# Binder mutations at the surface of a Georgenia histidine phosphatase family protein

Target, a histidine phosphatase family protein from Georgenia (possibly one domain): MARTLVLVRHAKAEPEGDLGDAMRPLAAKGRTQAGALGERIDAVTGAVDVALVSGALRTTETFKLLTQGLTVREHEIREELYQAGPRQVLAMLQEIDPRTSTVLVVGHEPTMSGLASLLHDTRDDLAQQVSLGVPTASACVLDLSTPWAELDRSTAHLTRLVRVAD

Starting minibinder: SAYREFRELLPELPPRYRAYFFRRYGPLARALERAIREGSGANAEEIFARYQELRRAYREGKISADELDEELEELFQEFLRQQ

Predicted starting complex, target first:
């Protein structure tokens, strides 16, 4: 059974205003980027079975706009993703129903690139690029060689960094 | 110097950001410092002034480390395009 993980860094957001960092909305540029990113993810993975989305406004808005071009069957808002490190996100992924094929996460740096680097099984140019961090409105795509419960360091393969050109 | 000011920022970041910022922006801060010193690269001093504004905003609590990362990414992409 093929299993795919998509790790999305939210799109460009507005500066922090009176309502605090968690309530920063997407900037106009970010809204355009998120809309375009959905189609590009779809071209690589097809439909997504489950999405886990950080509770910050910028991540929920990114997710909403992604779905204009990407079919997502179910999603959960996970407040803990707002400040989760890579190992905490990994623990969430290890609990995914074993029948699930494609999972998407919308979260934050440095965790998205850190998790992609942790899971990747080789050293190559794409891995080095991602280890330096990823742009806003980009997605790391990984193919798993294991069930979700066995996902861990070096058990997946980073195949693509999907991004929207500036 | 641009690199020294960058290095002084690192311990002020939340711990989870420090290694990430160093890897992502350290080489770029060195490149910017060289461009300023050598008088090469259009607008290098303007890029540095904008970096200093972002650093001050972060130190004053006006932007988060996440927002600082977003802004520095764009700033250094602009710098690299001008090389």
């Amino acid at each position: 059974m093929a299993r795919t993980l998509v790790l999305v860094r939210h799109a460009k957001a507005e500066p922090e205003g009176d309502l605090g960092d968690a309530m920063r909305p997407l900037a106009a540029k970010g809204r355009t980027q998120a809309g375009a990113l959905g189609e590009r993810i779809d071209a690589v993975t097809g439909a997504v079975d489950v999405a886990l989305v950080s509770g910050a406004l910028r991540t929920t808005e990114t997710f909403k706009l992604l779905t204009q071009g990407l079919t997502v069957r179910e999603h959960e808002i996970r407040e803990e993703l707002y400040q989760a490190g890579p190992r905490q996100v990994l623990a969430m992924l290890q609990e995914i129903d074993p029948r699930t094929s494609t999972v998407l996460v919308v979260g934050h740096e440095p965790t998205m690139s850190g998790l992609a680097s942790l899971l990747h099984d080789t050293r190559d140019d794409l891995a080095q690029q991602v280890s330096l961090g990823v742009p806003t409105a980009s997605a790391c795509v990984l193919d798993l060689s294991t069930p979700w419960a066995e996902l861990d360091r070096s058990t997946a393969h980073l195949t693509r960094l999907v991004r929207v050109a500036d | 110097s641009a690199y020294r000011e960058f290095r002084e920022l690192l311990p002020e970041l939340p711990p989870r950001y420090r290694a990430y910022f160093f890897r992502r922006y350290g080489p770029l801060a060195r490149a910017l410092e060289r461009a300023i010193r050598e008088g090469s690269g259009a607008n290098a001093e303007e890029i540095f002034a904008r970096y200093q504004e972002l650093r001050r905003a972060y130190r004053e609590g006006k932007i988060s480390a996440d927002e600082l990362d977003e802004e520095l990414e764009e700033l250094f992409q602009e710098f690299l395009r001008q090389q």

All structures and binding outcomes here were computed, not measured.

## Helix 4 and the target's basic residues

The first variant changed binder Asp66 to Ser and Glu73 to Ser, both in helix 4, and predicted binding was reduced. Asp66 had formed salt bridges with target Arg24 and Arg58, and Glu73 with target Arg9. Short, neutral serines cannot replace such pairings, and no reliable pose emerged.

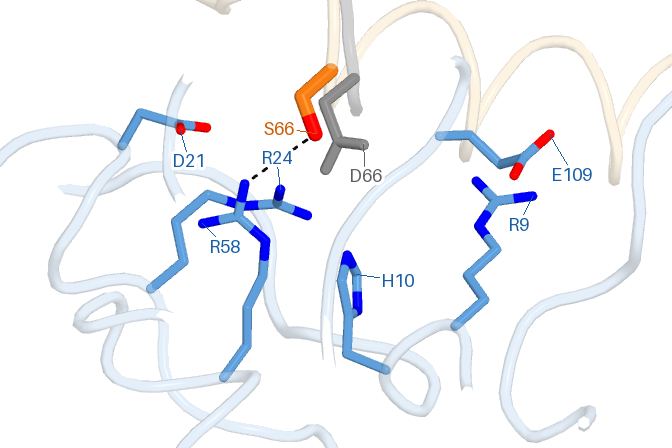
Asp66 to Ser near target His10, Arg24 and Arg58, with the old side chain gray, the new one orange and target residues blue. In every panel, a dashed line is a polar contact in that particular model; the text goes by what most predictions agree on, which may be fewer bonds.

With Phe22 to Leu in helix 2 and Glu74 to Asp in helix 4, computed binding went up. Neither residue at position 22 made steady target contact. The shorter Asp74 kept the salt bridge to target Lys12 but not that to Lys29. These contacts did not explain the gain. Both mutations entered the working design.

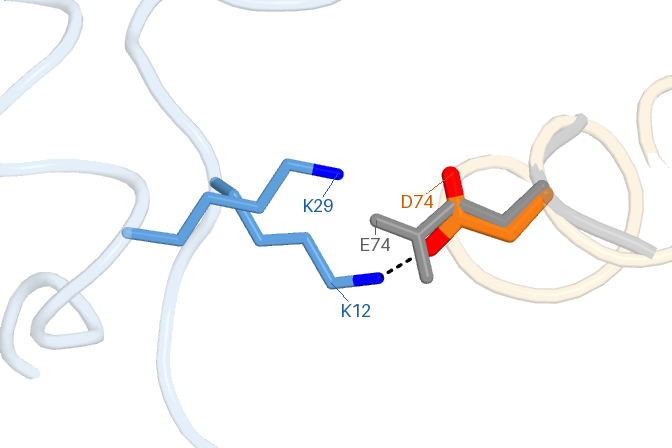
Glu74 to Asp beside target Lys12 and Lys29.

Glu70 to Val with Asp74 to Tyr was far inferior by the score. Glu70 had paired with target Arg24 and hydrogen-bonded to the Ala13 backbone, while Asp74 had paired with Lys12. Removing these acids from a basic patch may explain why the pose became uncertain.

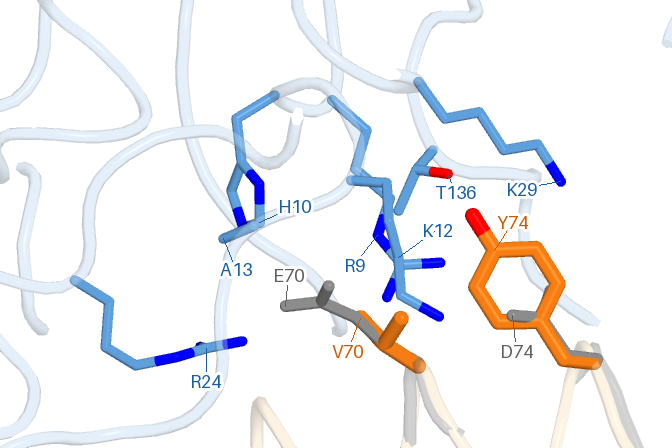
Glu70 to Val and Asp74 to Tyr, overlaid on the earlier pose near target Lys12, Ala13 and Arg24.

## Binder Arg24 and the acids of helix 4

Binder Arg24 to Leu, in helix 2, together with Asp69 to Glu sharply reduced predicted binding. The arginine had hydrogen-bonded to the backbone of target Leu132 and Gly133, which a leucine side chain cannot do. Glu69 retained the charge that had paired with target Arg9, but with no dependable pose, the effects could not be separated.

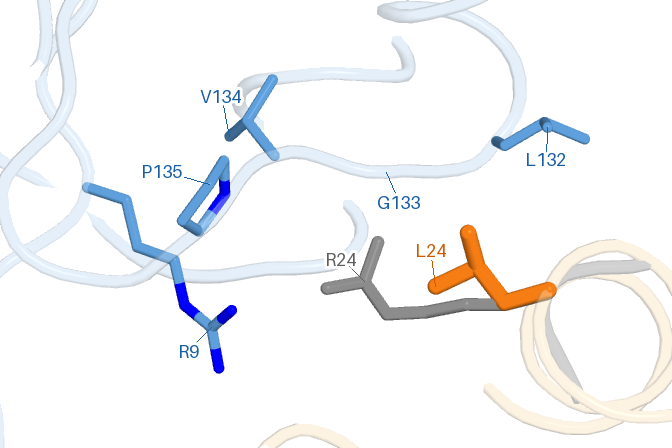
Binder Arg24 to Leu, overlaid on the earlier pose near target Arg9, Leu132 and Gly133.

Combining binder Arg24 to Pro with Glu70 to Arg was also expected to reduce affinity greatly. No convincing complex was modelled. Proline removed the same hydrogen-bonding side chain and may have distorted helix 2, while Arg70 would bring positive charge toward target Lys12 and Arg24.

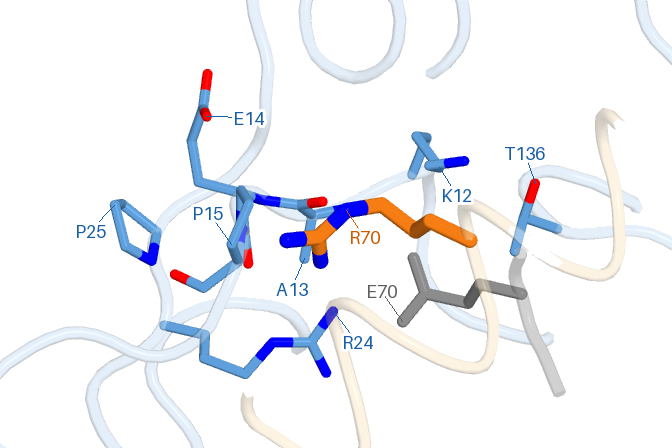
Glu70 to Arg, overlaid on the earlier pose near target Lys12, Ala13 and Arg24.

For Glu70 to Gln alone, computed binding went down. The amide still lay against target Lys12 and bonded to the Ala13 backbone, but lost the salt bridge to Arg24 and the packing on Thr136. Those contacts apparently helped in this background.

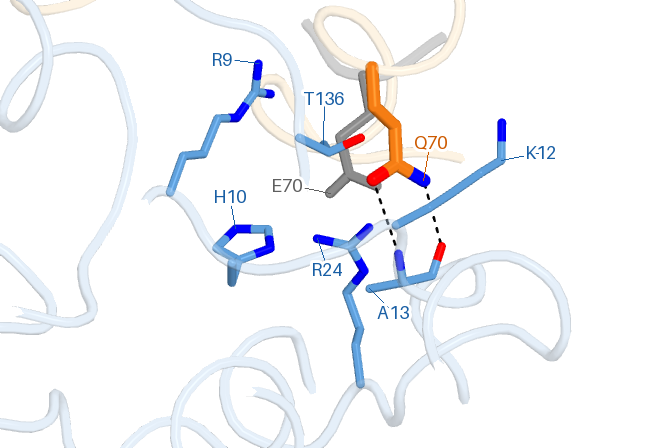
Glu70 to Gln among target Lys12, Ala13, Arg24 and Thr136.

## The target loops around Pro15 and Pro110

Glu67 to Tyr, in helix 4, greatly improved predicted binding. The glutamate had paired with target Arg24 and bonded to the Glu16 backbone, but sat near Glu16's negative charge. Tyrosine kept the packing on Pro15 and Arg24 and extended it to Glu14, while the binder's Glu70 backbone gained a hydrogen bond to target Lys12. Broader packing and relief of repulsion plausibly outweighed the lost bonds. Tyr67 joined the working design.

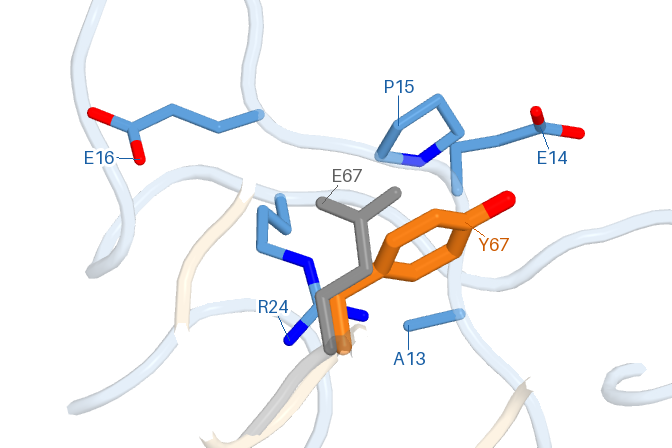
Glu67 to Tyr beside target Glu14, Pro15, Glu16 and Arg24.

A variant carrying Tyr17 to Trp in helix 2 and Glu71 to Asp in helix 4 was inferior by the score. Trp17 added target Glu109 to the existing contact with Pro110, and Asp71 preserved the salt bridge to Lys12. The contacts offered no clear reason for the decline.

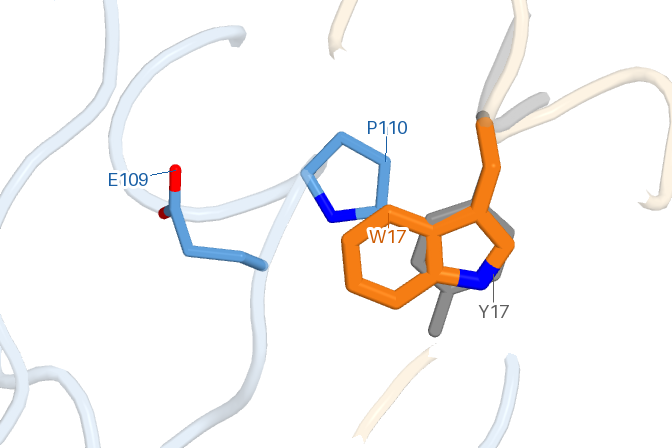
Tyr17 to Trp beside target Glu109 and Pro110.

## The surface around target Arg9 and its flanking loops

Computed binding fell steeply with Asp69 to Gln and Glu73 to Trp. Both acids had formed salt bridges with target Arg9. Gln69 offered a hydrogen bond instead, and Trp73 lay across target Gly133, Val134 and Pro135. Binder Arg24 lost its bonds to the Leu132 and Gly133 backbone, perhaps displaced by the large ring.

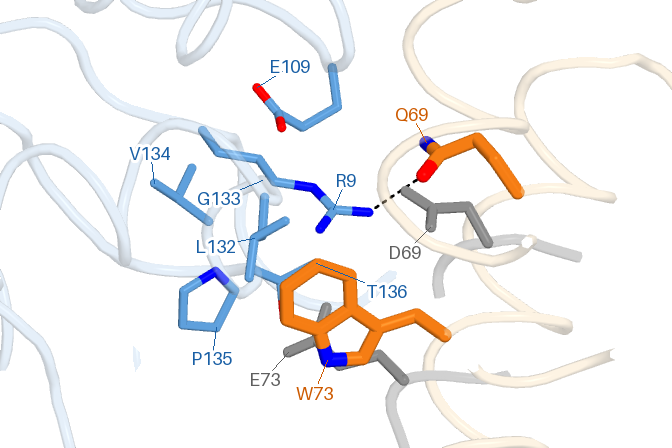
Glu73 to Trp and Asp69 to Gln near target Arg9, Gly133, Val134 and Pro135.

Tyr20 to Gly, in helix 2, paired with Glu71 to Asp, strongly reduced predicted binding and left the pose unresolved. Tyr20 had hydrogen-bonded to target Glu109 and packed against it and Pro110. Because Asp71 had earlier kept its salt bridge, loss of the ring was the likelier cause.

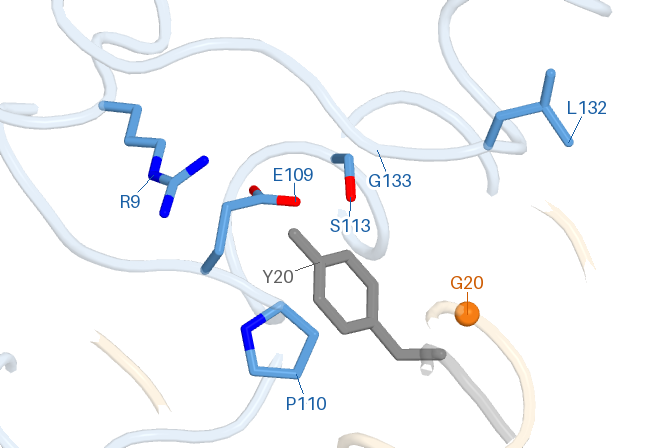
Tyr20 to Gly near target Glu109 and Pro110.

Tyr67 to Gln with Glu73 to Met was expected to reduce affinity substantially. The mutations removed the ring covering target Glu14, Pro15 and Arg24, and an acid paired with Arg9. No reliable pose remained to distinguish their effects.

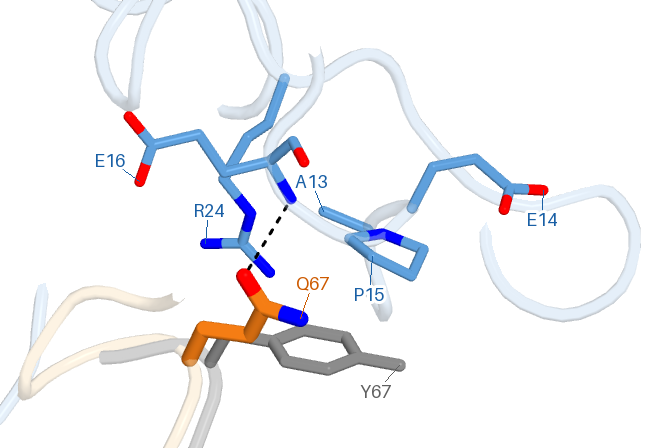
Tyr67 to Gln near target Glu14, Pro15 and Arg24.

## Helix 4, its preceding loop and binder Arg23

Ser64 to Asn, in the loop before helix 4, combined with Glu70 to Gln, was superior by the score. Asn64 kept the hydrogen bond to target Asp21. Gln70 again retained Lys12 and Ala13 while losing Arg24 and Thr136, and contacts with target Thr136 and Lys29 lapsed elsewhere. Nothing here explained the gain. Since Gln70 had fared worse alone, either Asn64 or the presence of Tyr67 may have mattered. Both new mutations were carried forward.

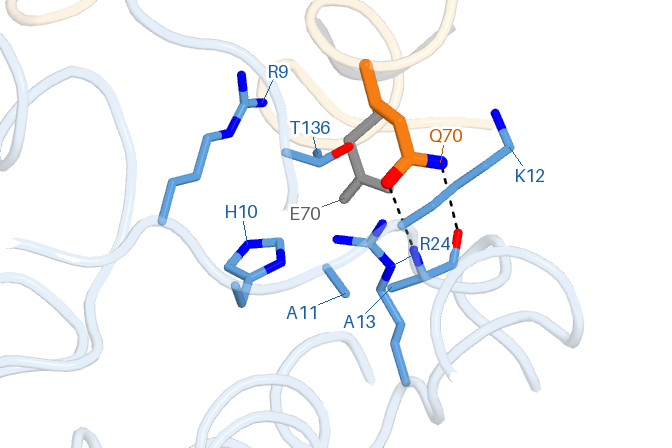
Glu70 to Gln near target Lys12, Ala13, Arg24 and Thr136.

Predicted binding dropped markedly after Arg23 to Tyr, in helix 2, and Glu73 to Leu. Arg23 had hydrogen-bonded to the target Ser131 backbone, whereas tyrosine only grazed Leu132. Leu73 still rested on target Pro135 but could not pair with Arg9. Either loss could have contributed.

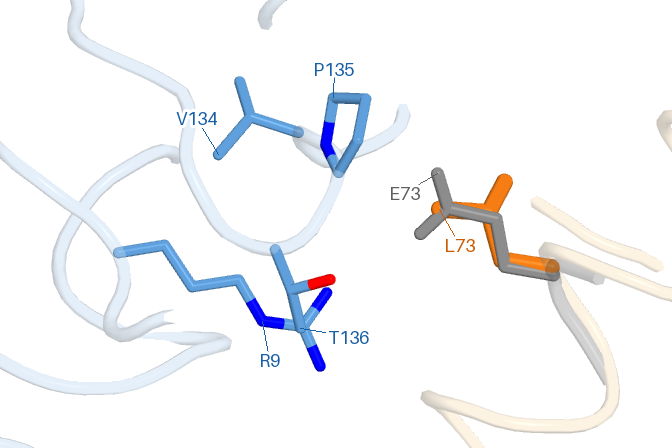
Glu73 to Leu near target Arg9 and Pro135.

Arg23 to Met with Tyr67 to Arg was far inferior by the score, with no trustworthy pose. Methionine lacked a donor for the target Ser131 backbone, and Arg67 would replace aromatic packing with a positive charge beside target Arg24.

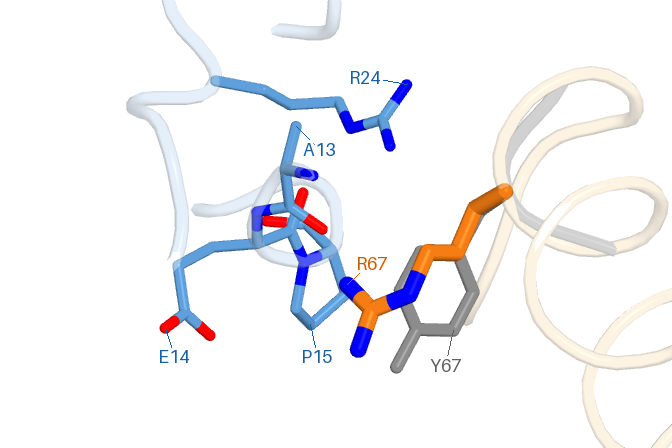
Tyr67 to Arg, overlaid on the earlier pose near target Glu14, Pro15 and Arg24.

## Positions along helix 4

Glu73 to Pro alone left predicted binding about unchanged. Proline lost the contacts with target Arg9 and Pro135, and binder Arg24 lost its bond to Gly133. Meanwhile, binder Arg16 reached target Pro110 and Tyr17 bonded to the Glu109 backbone, possibly compensating. The Glu73 salt bridge thus appeared dispensable, so its loss alone may not explain the earlier declines. The working design kept Glu73.

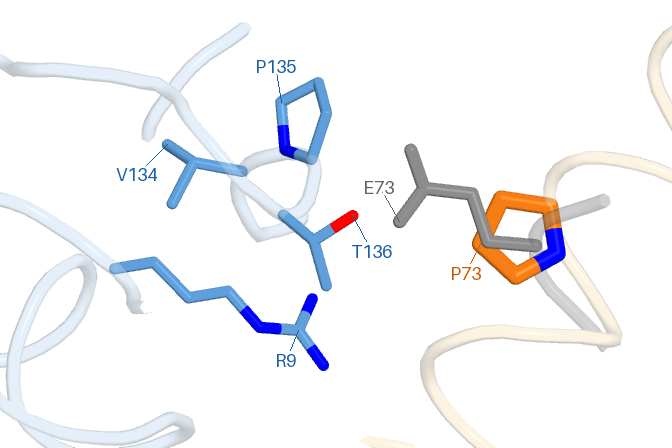
Glu73 to Pro near target Arg9 and Pro135.

Tyr67 to Ile sent computed binding sharply down. Isoleucine still touched target Pro15 and Arg24 but no longer reached Glu14. Hydrophobicity alone seemed insufficient, suggesting that the ring's reach and flat shape mattered.

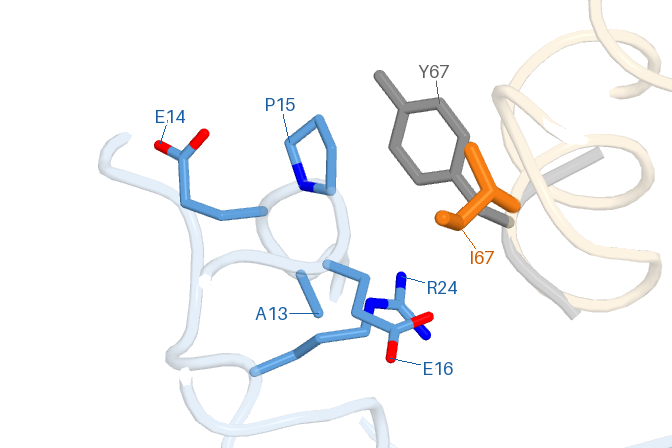
Tyr67 to Ile beside target Glu14, Pro15 and Arg24.

With Gln70 to Leu, predicted binding was greatly reduced and the pose became uncertain. Leucine could not make the side-chain hydrogen bond to the target Ala13 backbone that both glutamate and glutamine had made, a likely reason for the loss.

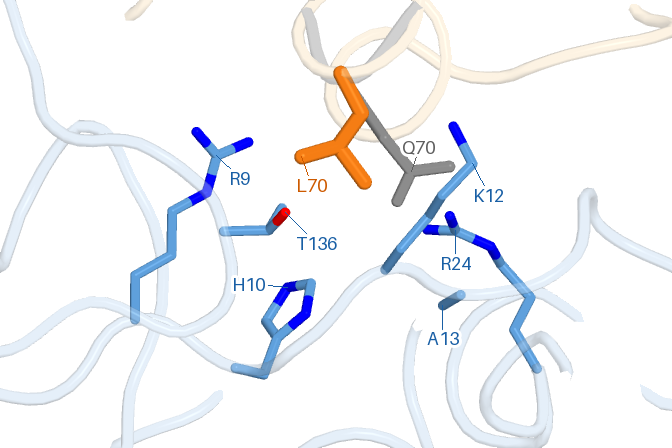
Gln70 to Leu, overlaid on the earlier pose near target Lys12 and Ala13.

## The interface as a whole

The best design carried Phe22 to Leu, Ser64 to Asn, Glu67 to Tyr, Glu70 to Gln and Glu74 to Asp. Its interface was confidently modelled, and its predicted binding far exceeded that of the start.

Final sequence: SAYREFRELLPELPPRYRAYFLRRYGPLARALERAIREGSGANAEEIFARYQELRRAYREGKINADYLDQELEDLFQEFLRQQ

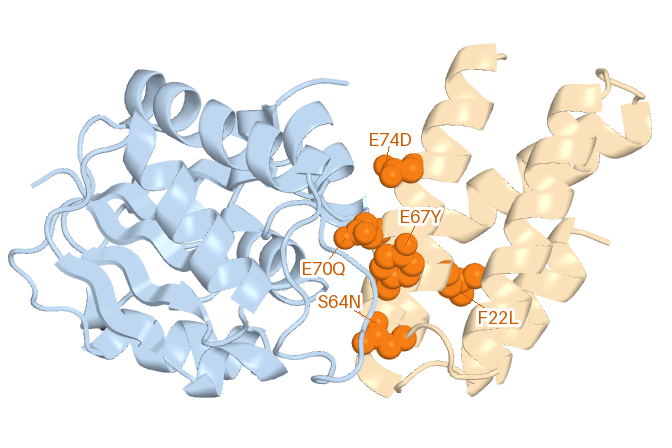
The final complex, with the target pale blue, the binder pale orange and side chains that differ from the start as orange spheres.

The predictions most clearly favored tyrosine at binder position 67, across target Glu14, Pro15 and Arg24, and a polar side chain at 70 that can bond to the Ala13 backbone. Aliphatic replacements at either position were costly.

Other preferences rested on paired mutations and were less certain. On helix 2, the predictions favored Tyr17 and Tyr20 against target Pro110, and arginines at 23 and 24 for the target backbone from Ser131 to Val134. On helix 4, the best design kept acids facing basic target residues: Asp66 toward Arg24 and Arg58, Asp69 toward Arg9, and Glu71 and Asp74 toward Lys12. Its Asn64 bonded to target Asp21, while Glu73 could give way to proline.

Changes to avoid, by these predictions, included stripping several acids at once, placing positive charge at 67 or 70, removing the Tyr20 ring, and replacing or crowding the helix 2 arginines.